User: The target is an anti-sigma factor antagonist from Thermodesulfobacteriota: MRHRMKLEHEEKDGVVCVRIAGRLDADSASQAETTLKGLLKEGKTRLVFDLGQMDYISSAGLRVILMTVKELQNRKGKVVLSALTPYVREIFDVSNFSSIIPITDTVEAGFQKV
The starting design is a 93-residue minibinder: GDDDDDDDDDDDRKFIRRMERRLNILQNFIAEYEEILESENEEEKEHARLFERWLRAFFQEQFRKLKNSPDPEHRELYRAFAALFRRLERIMQ

This is the structural model for those sequences.
Amino acid sequence: MRHRMKLEHEEKDGVVCVRIAGRLDADSASQAETTLKGLLKEGKTRLVFDLGQMDYISSAGLRVILMTVKELQNRKGKVVLSALTPYVREIFDVSNFSSIIPITDTVEAGFQKV
Amino acid sequence: GDDDDDDDDDDDRKFIRRMERRLNILQNFIAEYEEILESENEEEKEHARLFERWLRAFFQEQFRKLKNSPDPEHRELYRAFAALFRRLERIMQ
């Protein structure tokens, strides 16, 4: 698989920036879910997703993102999606995710919203 | 930059290409849903049902955009979206 998923995260000023690169699909969704659930168990409540290196996201990947967003909302946390490529943005639009989750053009703008 | 552009044709071609991309995305989603619904994982099935509700809203938006157009290409797109929507309804029931 040429576009293996990579998920990295780091915390700055109380905000976790989660960078996802490559393809978030059925093959990689459980790895992403495990990491994101771990962050939530650690009590993280302010997340910025940097999706600028994401090539593709499937419905399995969208489900992982959605469940993370809903859990943050239940905890009165904040989450934003940032830097989406045009094709990935279209996928979020098809799924109606863009009407539910704040999206920013840049990661920096995302940090200001959370 | 677009000294020789025909704005109407260019905008319509961009709209058609965008709708074709959306059809491709939806076809992939529906194929994935068929696989999930054949699985034994009840939690995964429940999450798929929640996501399906959002897709229904998206289909309705596309139908609204296309339903009254006399353009043969828009009517073909409408039929393609309608076929995918009926497929979604069958597999989610």
What is the site like?

Model: It is mostly helical. Nonpolar target residues such as L62, L66, V94 and F97 are accompanied by charged R63, K70 and E90, and by loop residues Y56, S58 and N96. All structures and outcomes here are computed predictions, plausible but untested by measurement.

User: Does the binder's F29->L variant hold onto the target as well as the starting design?

Model: Yes, and it is predicted to hold better. The starting design cannot be placed reliably on the target, whereas L29, in helix 1, lightly brushes target S59, L62 and V94. The smaller side chain may let the helix settle. This variant becomes the baseline.

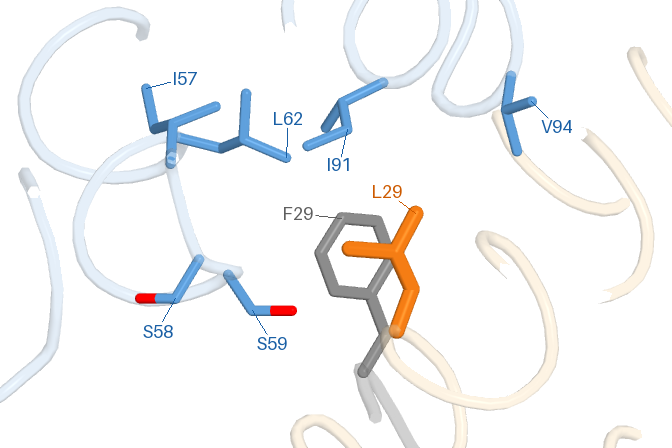
F29->L near target S59, L62 and V94, with the old side chain gray, the new one orange and target residues blue. Only one of the repeated predictions is pictured each time, with dashes for its possible hydrogen bonds; the text follows the consensus of the predictions, so the two can differ.

User: Before I put I25->R on the order sheet, does it hurt binding?

Model: Yes, predicted binding suffers badly. I25 in helix 1 nestles among target Y87, E90, I91 and V94, and with arginine no dependable binding arrangement emerges. Burying a charge in this largely nonpolar patch is probably costly. I25 stays.

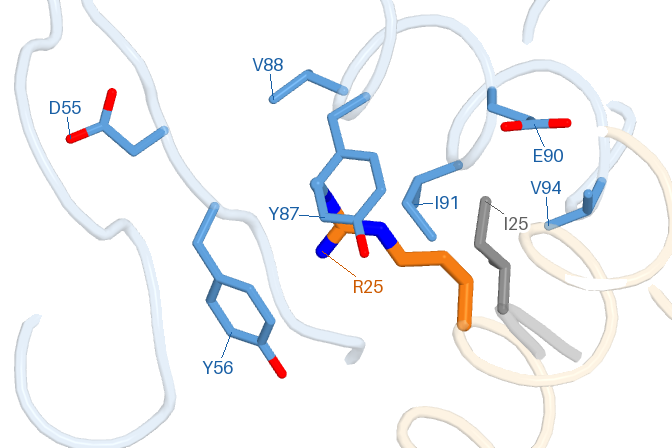
I25->R with target Y87, E90, I91 and V94.

User: Is H47->F better, worse or the same as the baseline?

Model: Far better, by prediction. In helix 2, histidine lies against target R63 and M67, while phenylalanine meets L62, R63 and L66. A nonpolar ring likely suits those leucines, outweighing the loss of binder E32's hydrogen bond to target S59 and binder F51's contact with target F97. The mutation is kept.

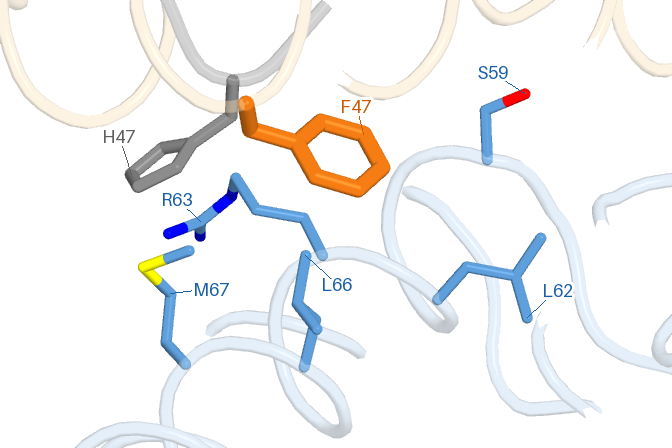
H47->F with target L62, R63, L66 and M67.

User: What verdict would you give L50->D?

Model: Favourable; modelled binding goes up. L50 in helix 2 only grazes target L66, whereas aspartate forms a salt bridge with target K70. A charge pair seems to be worth more here than a marginal nonpolar contact. D50 joins the baseline.

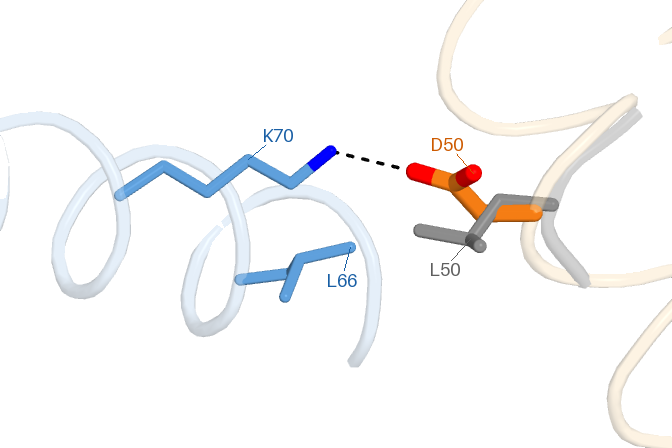
L50->D with target L66 and K70.

User: For my report, what is the expected effect of I36->T?

Model: Essentially no effect on binding is expected. I36 in helix 1 rests on target S59, while threonine finds no lasting partner. Binder L29 trades its backbone hydrogen bond to S59 for packing, binder Y33 gains such a bond, and binder R21 leaves target Y87. These shifts may cancel out. The baseline keeps I36.

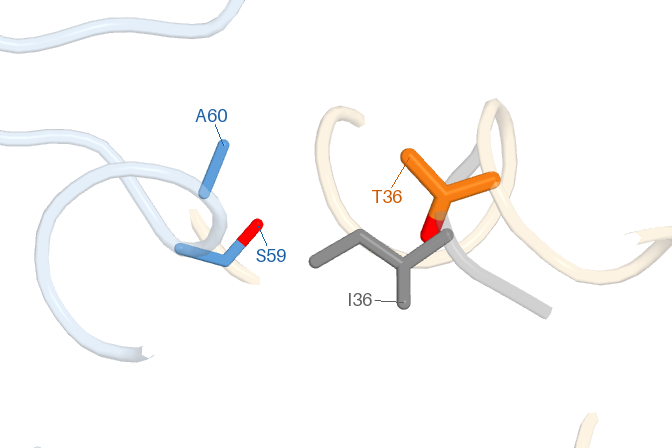
I36->T with target S59 and A60.

User: Briefly: F58->M and binding?

Model: It greatly impairs predicted binding. Both side chains touch target V94 from helix 2, while binder L29 gains target L62 and binder R21 loses target Y87. These contacts do not explain so large a drop. F58 stays.

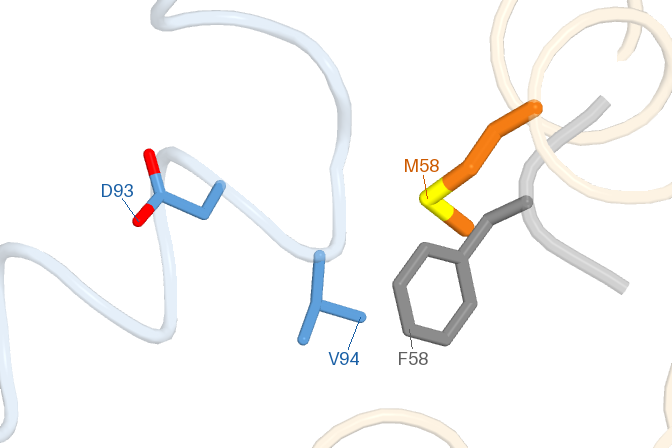
F58->M with target D93 and V94.

User: Does the E32->N variant still hold on as well?

Model: No, it is predicted to hold less well. E32 in helix 1 hydrogen-bonds to target Y56 and the S59 backbone, and lies against Y56 and S58. The shorter asparagine bonds to the backbone of target S59 and A60 but loses Y56, which may be the cost. E32 remains.

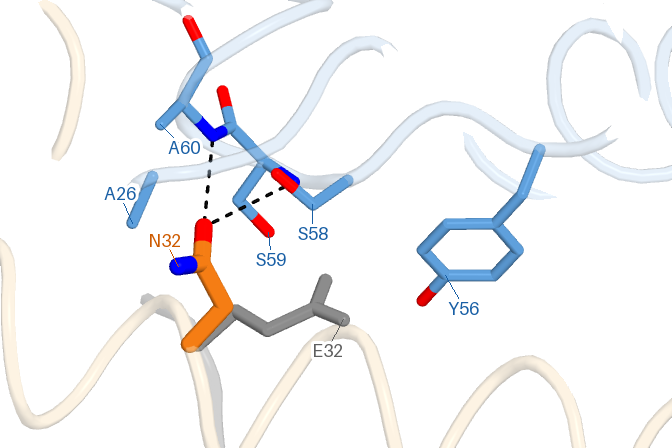
E32->N with target Y56, S58, S59 and A60.

User: Before I order L55->Q, does it hurt binding?

Model: Yes, computed binding falls sharply. L55 in helix 2 only skims target V94 and S95, and glutamine adds a hydrogen bond to the V94 backbone. That bond perhaps cannot repay putting a polar group in a sheltered spot, or leucine may support the binder's own fold. L55 stays.

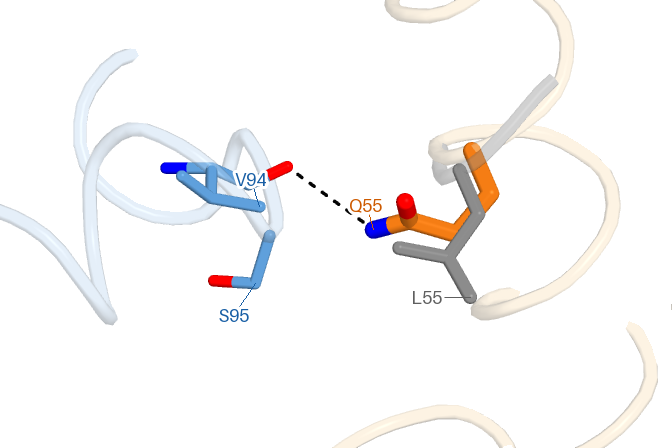
L55->Q with target V94 and S95.

User: Is E32->S better, worse or the same as the baseline?

Model: Worse, by prediction. Serine hydrogen-bonds to target S59, including its backbone, but gives up glutamate's contacts with Y56 and S58. Asparagine also loses Y56, suggesting that glutamate's reach to that tyrosine matters more than extra bonds nearby. E32 is retained.

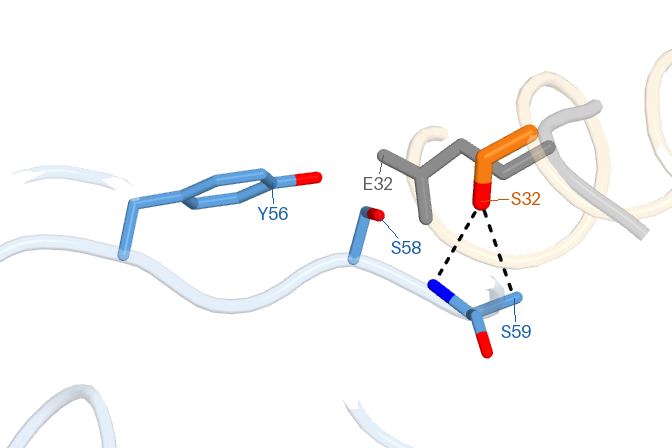
E32->S with target Y56, S58 and S59.

User: What is your verdict on F58->W?

Model: Strongly unfavourable; predicted binding goes far down. Tryptophan meets target V94 just as phenylalanine does, so the contacts offer no explanation. Since flexible methionine and this larger ring both fare badly, the position may need phenylalanine's particular shape. The baseline is unchanged.

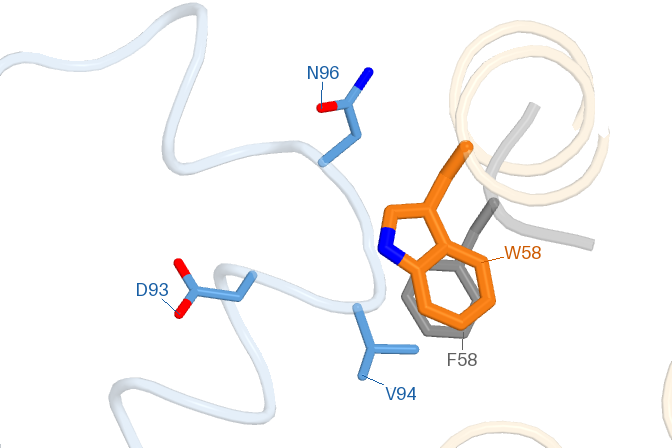
F58->W with target D93, V94 and N96.

User: In short, what is the expected effect of F51->V?

Model: It is expected to diminish binding greatly. F51 in helix 2 presses against target L62, while valine makes no stable target contact, probably leaving a gap. Binder E44 also loses target R63, although binder E32 gains a hydrogen bond to target S59. F51 stays.

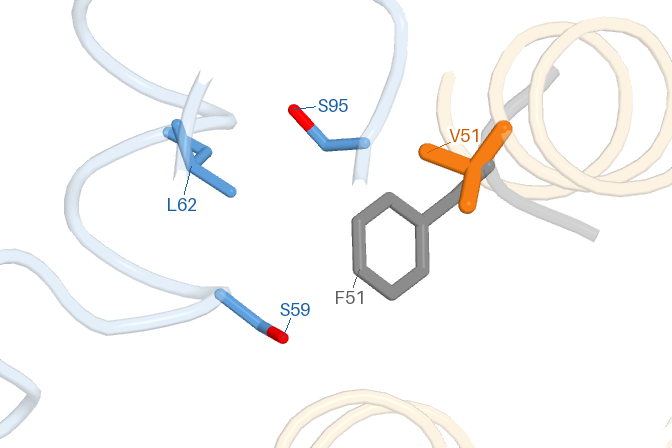
F51->V with target S59, L62 and S95.

User: Briefly: F47->Y and binding?

Model: It impairs modelled binding. In the current baseline, F47 sits among target L62, R63, L66 and F97. Tyrosine touches only R63 and M67, as histidine does, so a polar group probably steers the ring away from the nonpolar patch. F47 remains.

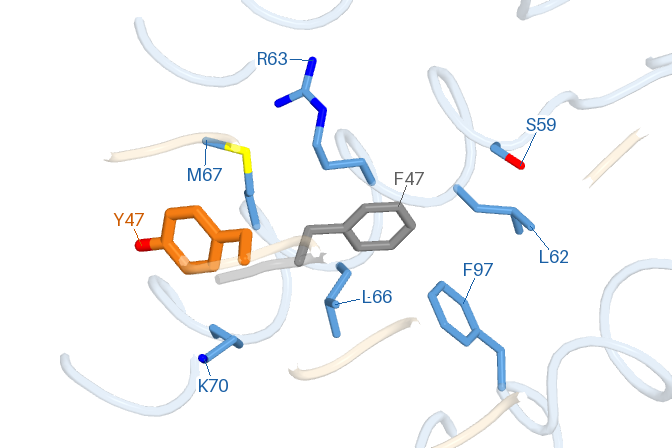
F47->Y with target L62, R63, L66, M67 and F97.

User: Does the E44->Q variant hold on as well as before?

Model: Yes, about as well, by prediction. Either side chain lies against target R63 from helix 2, so the negative charge appears dispensable. With nothing gained, the baseline keeps E44.

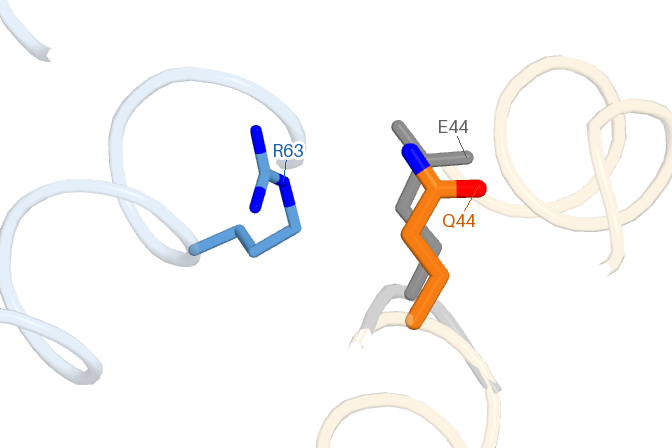
E44->Q with target R63.

User: Before W54->L goes on the order sheet, does it hurt binding?

Model: No, it is predicted to help. W54 in helix 2 contacts target L66, F97 and I100. Leucine keeps F97 and I100, and adds packing and a backbone hydrogen bond with target N96. Elsewhere, binder L29 and D50 pick up target S95 and L66 respectively, while binder R21 loses target Y87. Less bulk may allow closer seating. L54 enters the baseline.

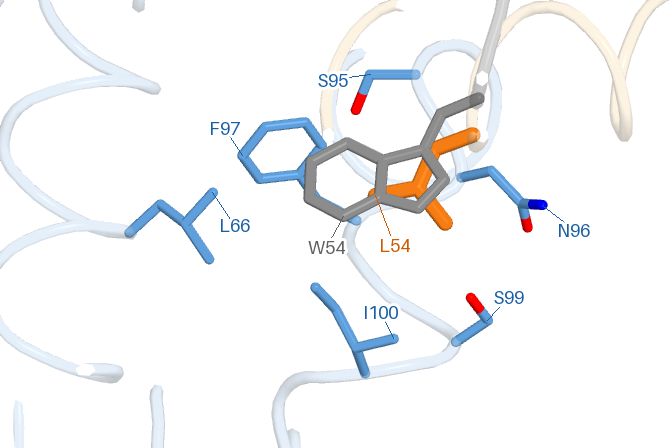
W54->L with target L66, N96, F97 and I100.

User: Is A57->Q better, worse or the same?

Model: About the same in predicted binding. A57 in helix 2 scarcely reaches target N96, whereas glutamine hydrogen-bonds to it. Such a bond may merely replace bonds to water. A57 stays.

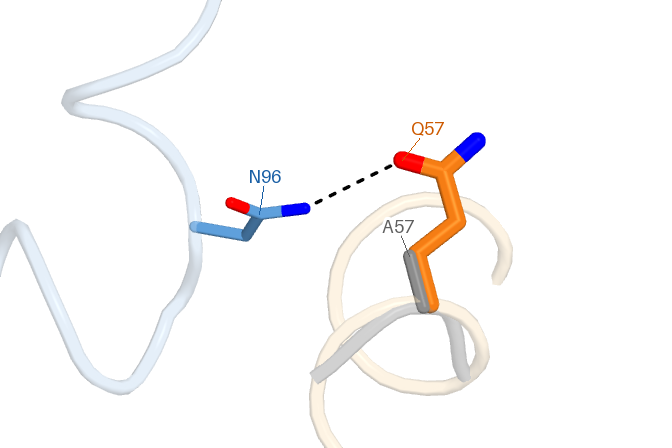
A57->Q with target N96.

User: What verdict does F58->L get?

Model: Unfavourable; computed binding goes down. Leucine keeps the contact with target V94 and adds N96. Binder L29 gains target I91, and binder E43 swaps target M67 for a salt bridge with R63. Added contacts do not account for a decline, which again suggests that phenylalanine's shape matters. F58 remains.

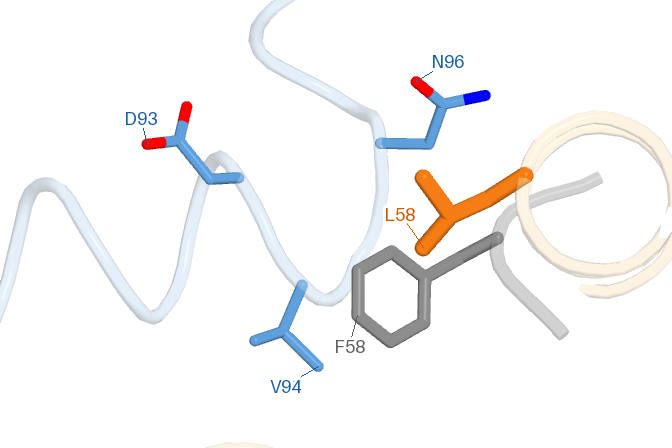
F58->L with target D93, V94 and N96.

User: What effect should I report as expected for R22->Q?

Model: No real change in binding is expected. Glutamine drops R22's salt bridge from helix 1 to target E90 but still leans on target V94. That charge pair seems to contribute little. The baseline keeps R22.

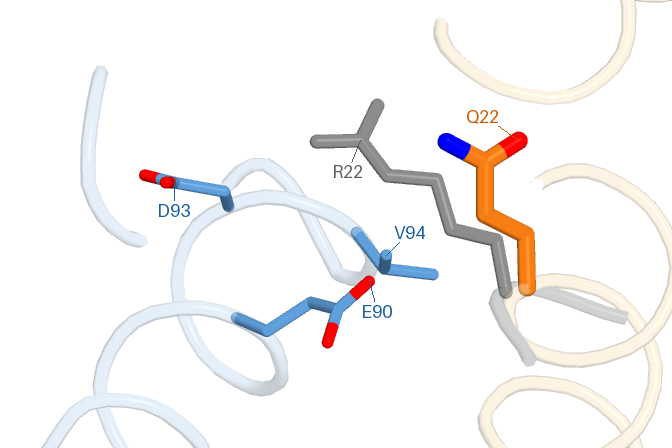
R22->Q with target E90, D93 and V94.

User: Briefly: E46->Q and binding?

Model: No appreciable effect is predicted. E46 in helix 2 forms a salt bridge with target K70, which glutamine only brushes. Binder D50 also pairs with that lysine, perhaps making this bridge redundant. E46 stays.

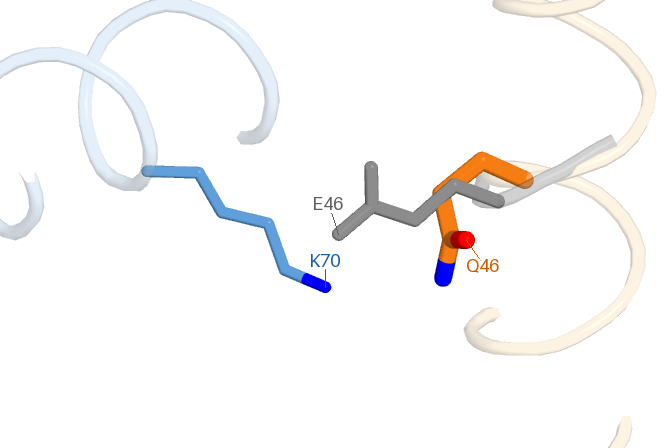
E46->Q with target K70.

User: Which design is best overall?

Model: The one carrying F29->L + H47->F + L50->D + W54->L. It is predicted to bind far better than the start, with a confidently modelled interface. Its sequence is: GDDDDDDDDDDDRKFIRRMERRLNILQNLIAEYEEILESENEEEKEFARDFERLLRAFFQEQFRKLKNSPDPEHRELYRAFAALFRRLERIMQ

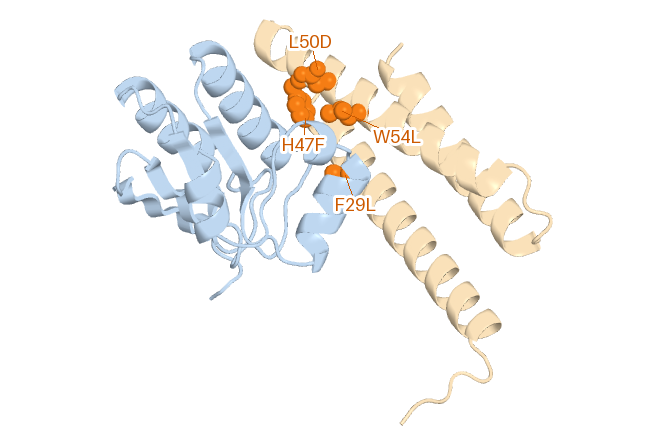
The whole final complex, with the target pale blue, the binder pale orange and the side chains that differ from the start as orange spheres.

User: What does this target want from a binder?

Model: The predictions favour a closely fitted nonpolar face built from helices 1 and 2. Binder I25 sits against target Y87, I91 and V94, and binder F47 against target L62, L66 and F97. In the final complex, binder F51 meets target S59 and F97, while binder L55 and F58 meet target S95 and V94 respectively. Among the residues tried, phenylalanine is preferred at binder positions 47, 51 and 58, but leucine beats the original aromatics at 29 and 54.

Around that face, they favour an acidic side chain at binder position 50 to pair with target K70, and glutamate at 32 to reach target Y56. Binder positions 22, 44, 46 and 57 each tolerate glutamine, and 36 tolerates threonine, so gaining or losing a polar contact does not necessarily change predicted binding.

On the binder, they argue against arginine at 25, polar groups at 47 or 55, shorter side chains at 32 or 51, and replacing F58, even with another nonpolar residue.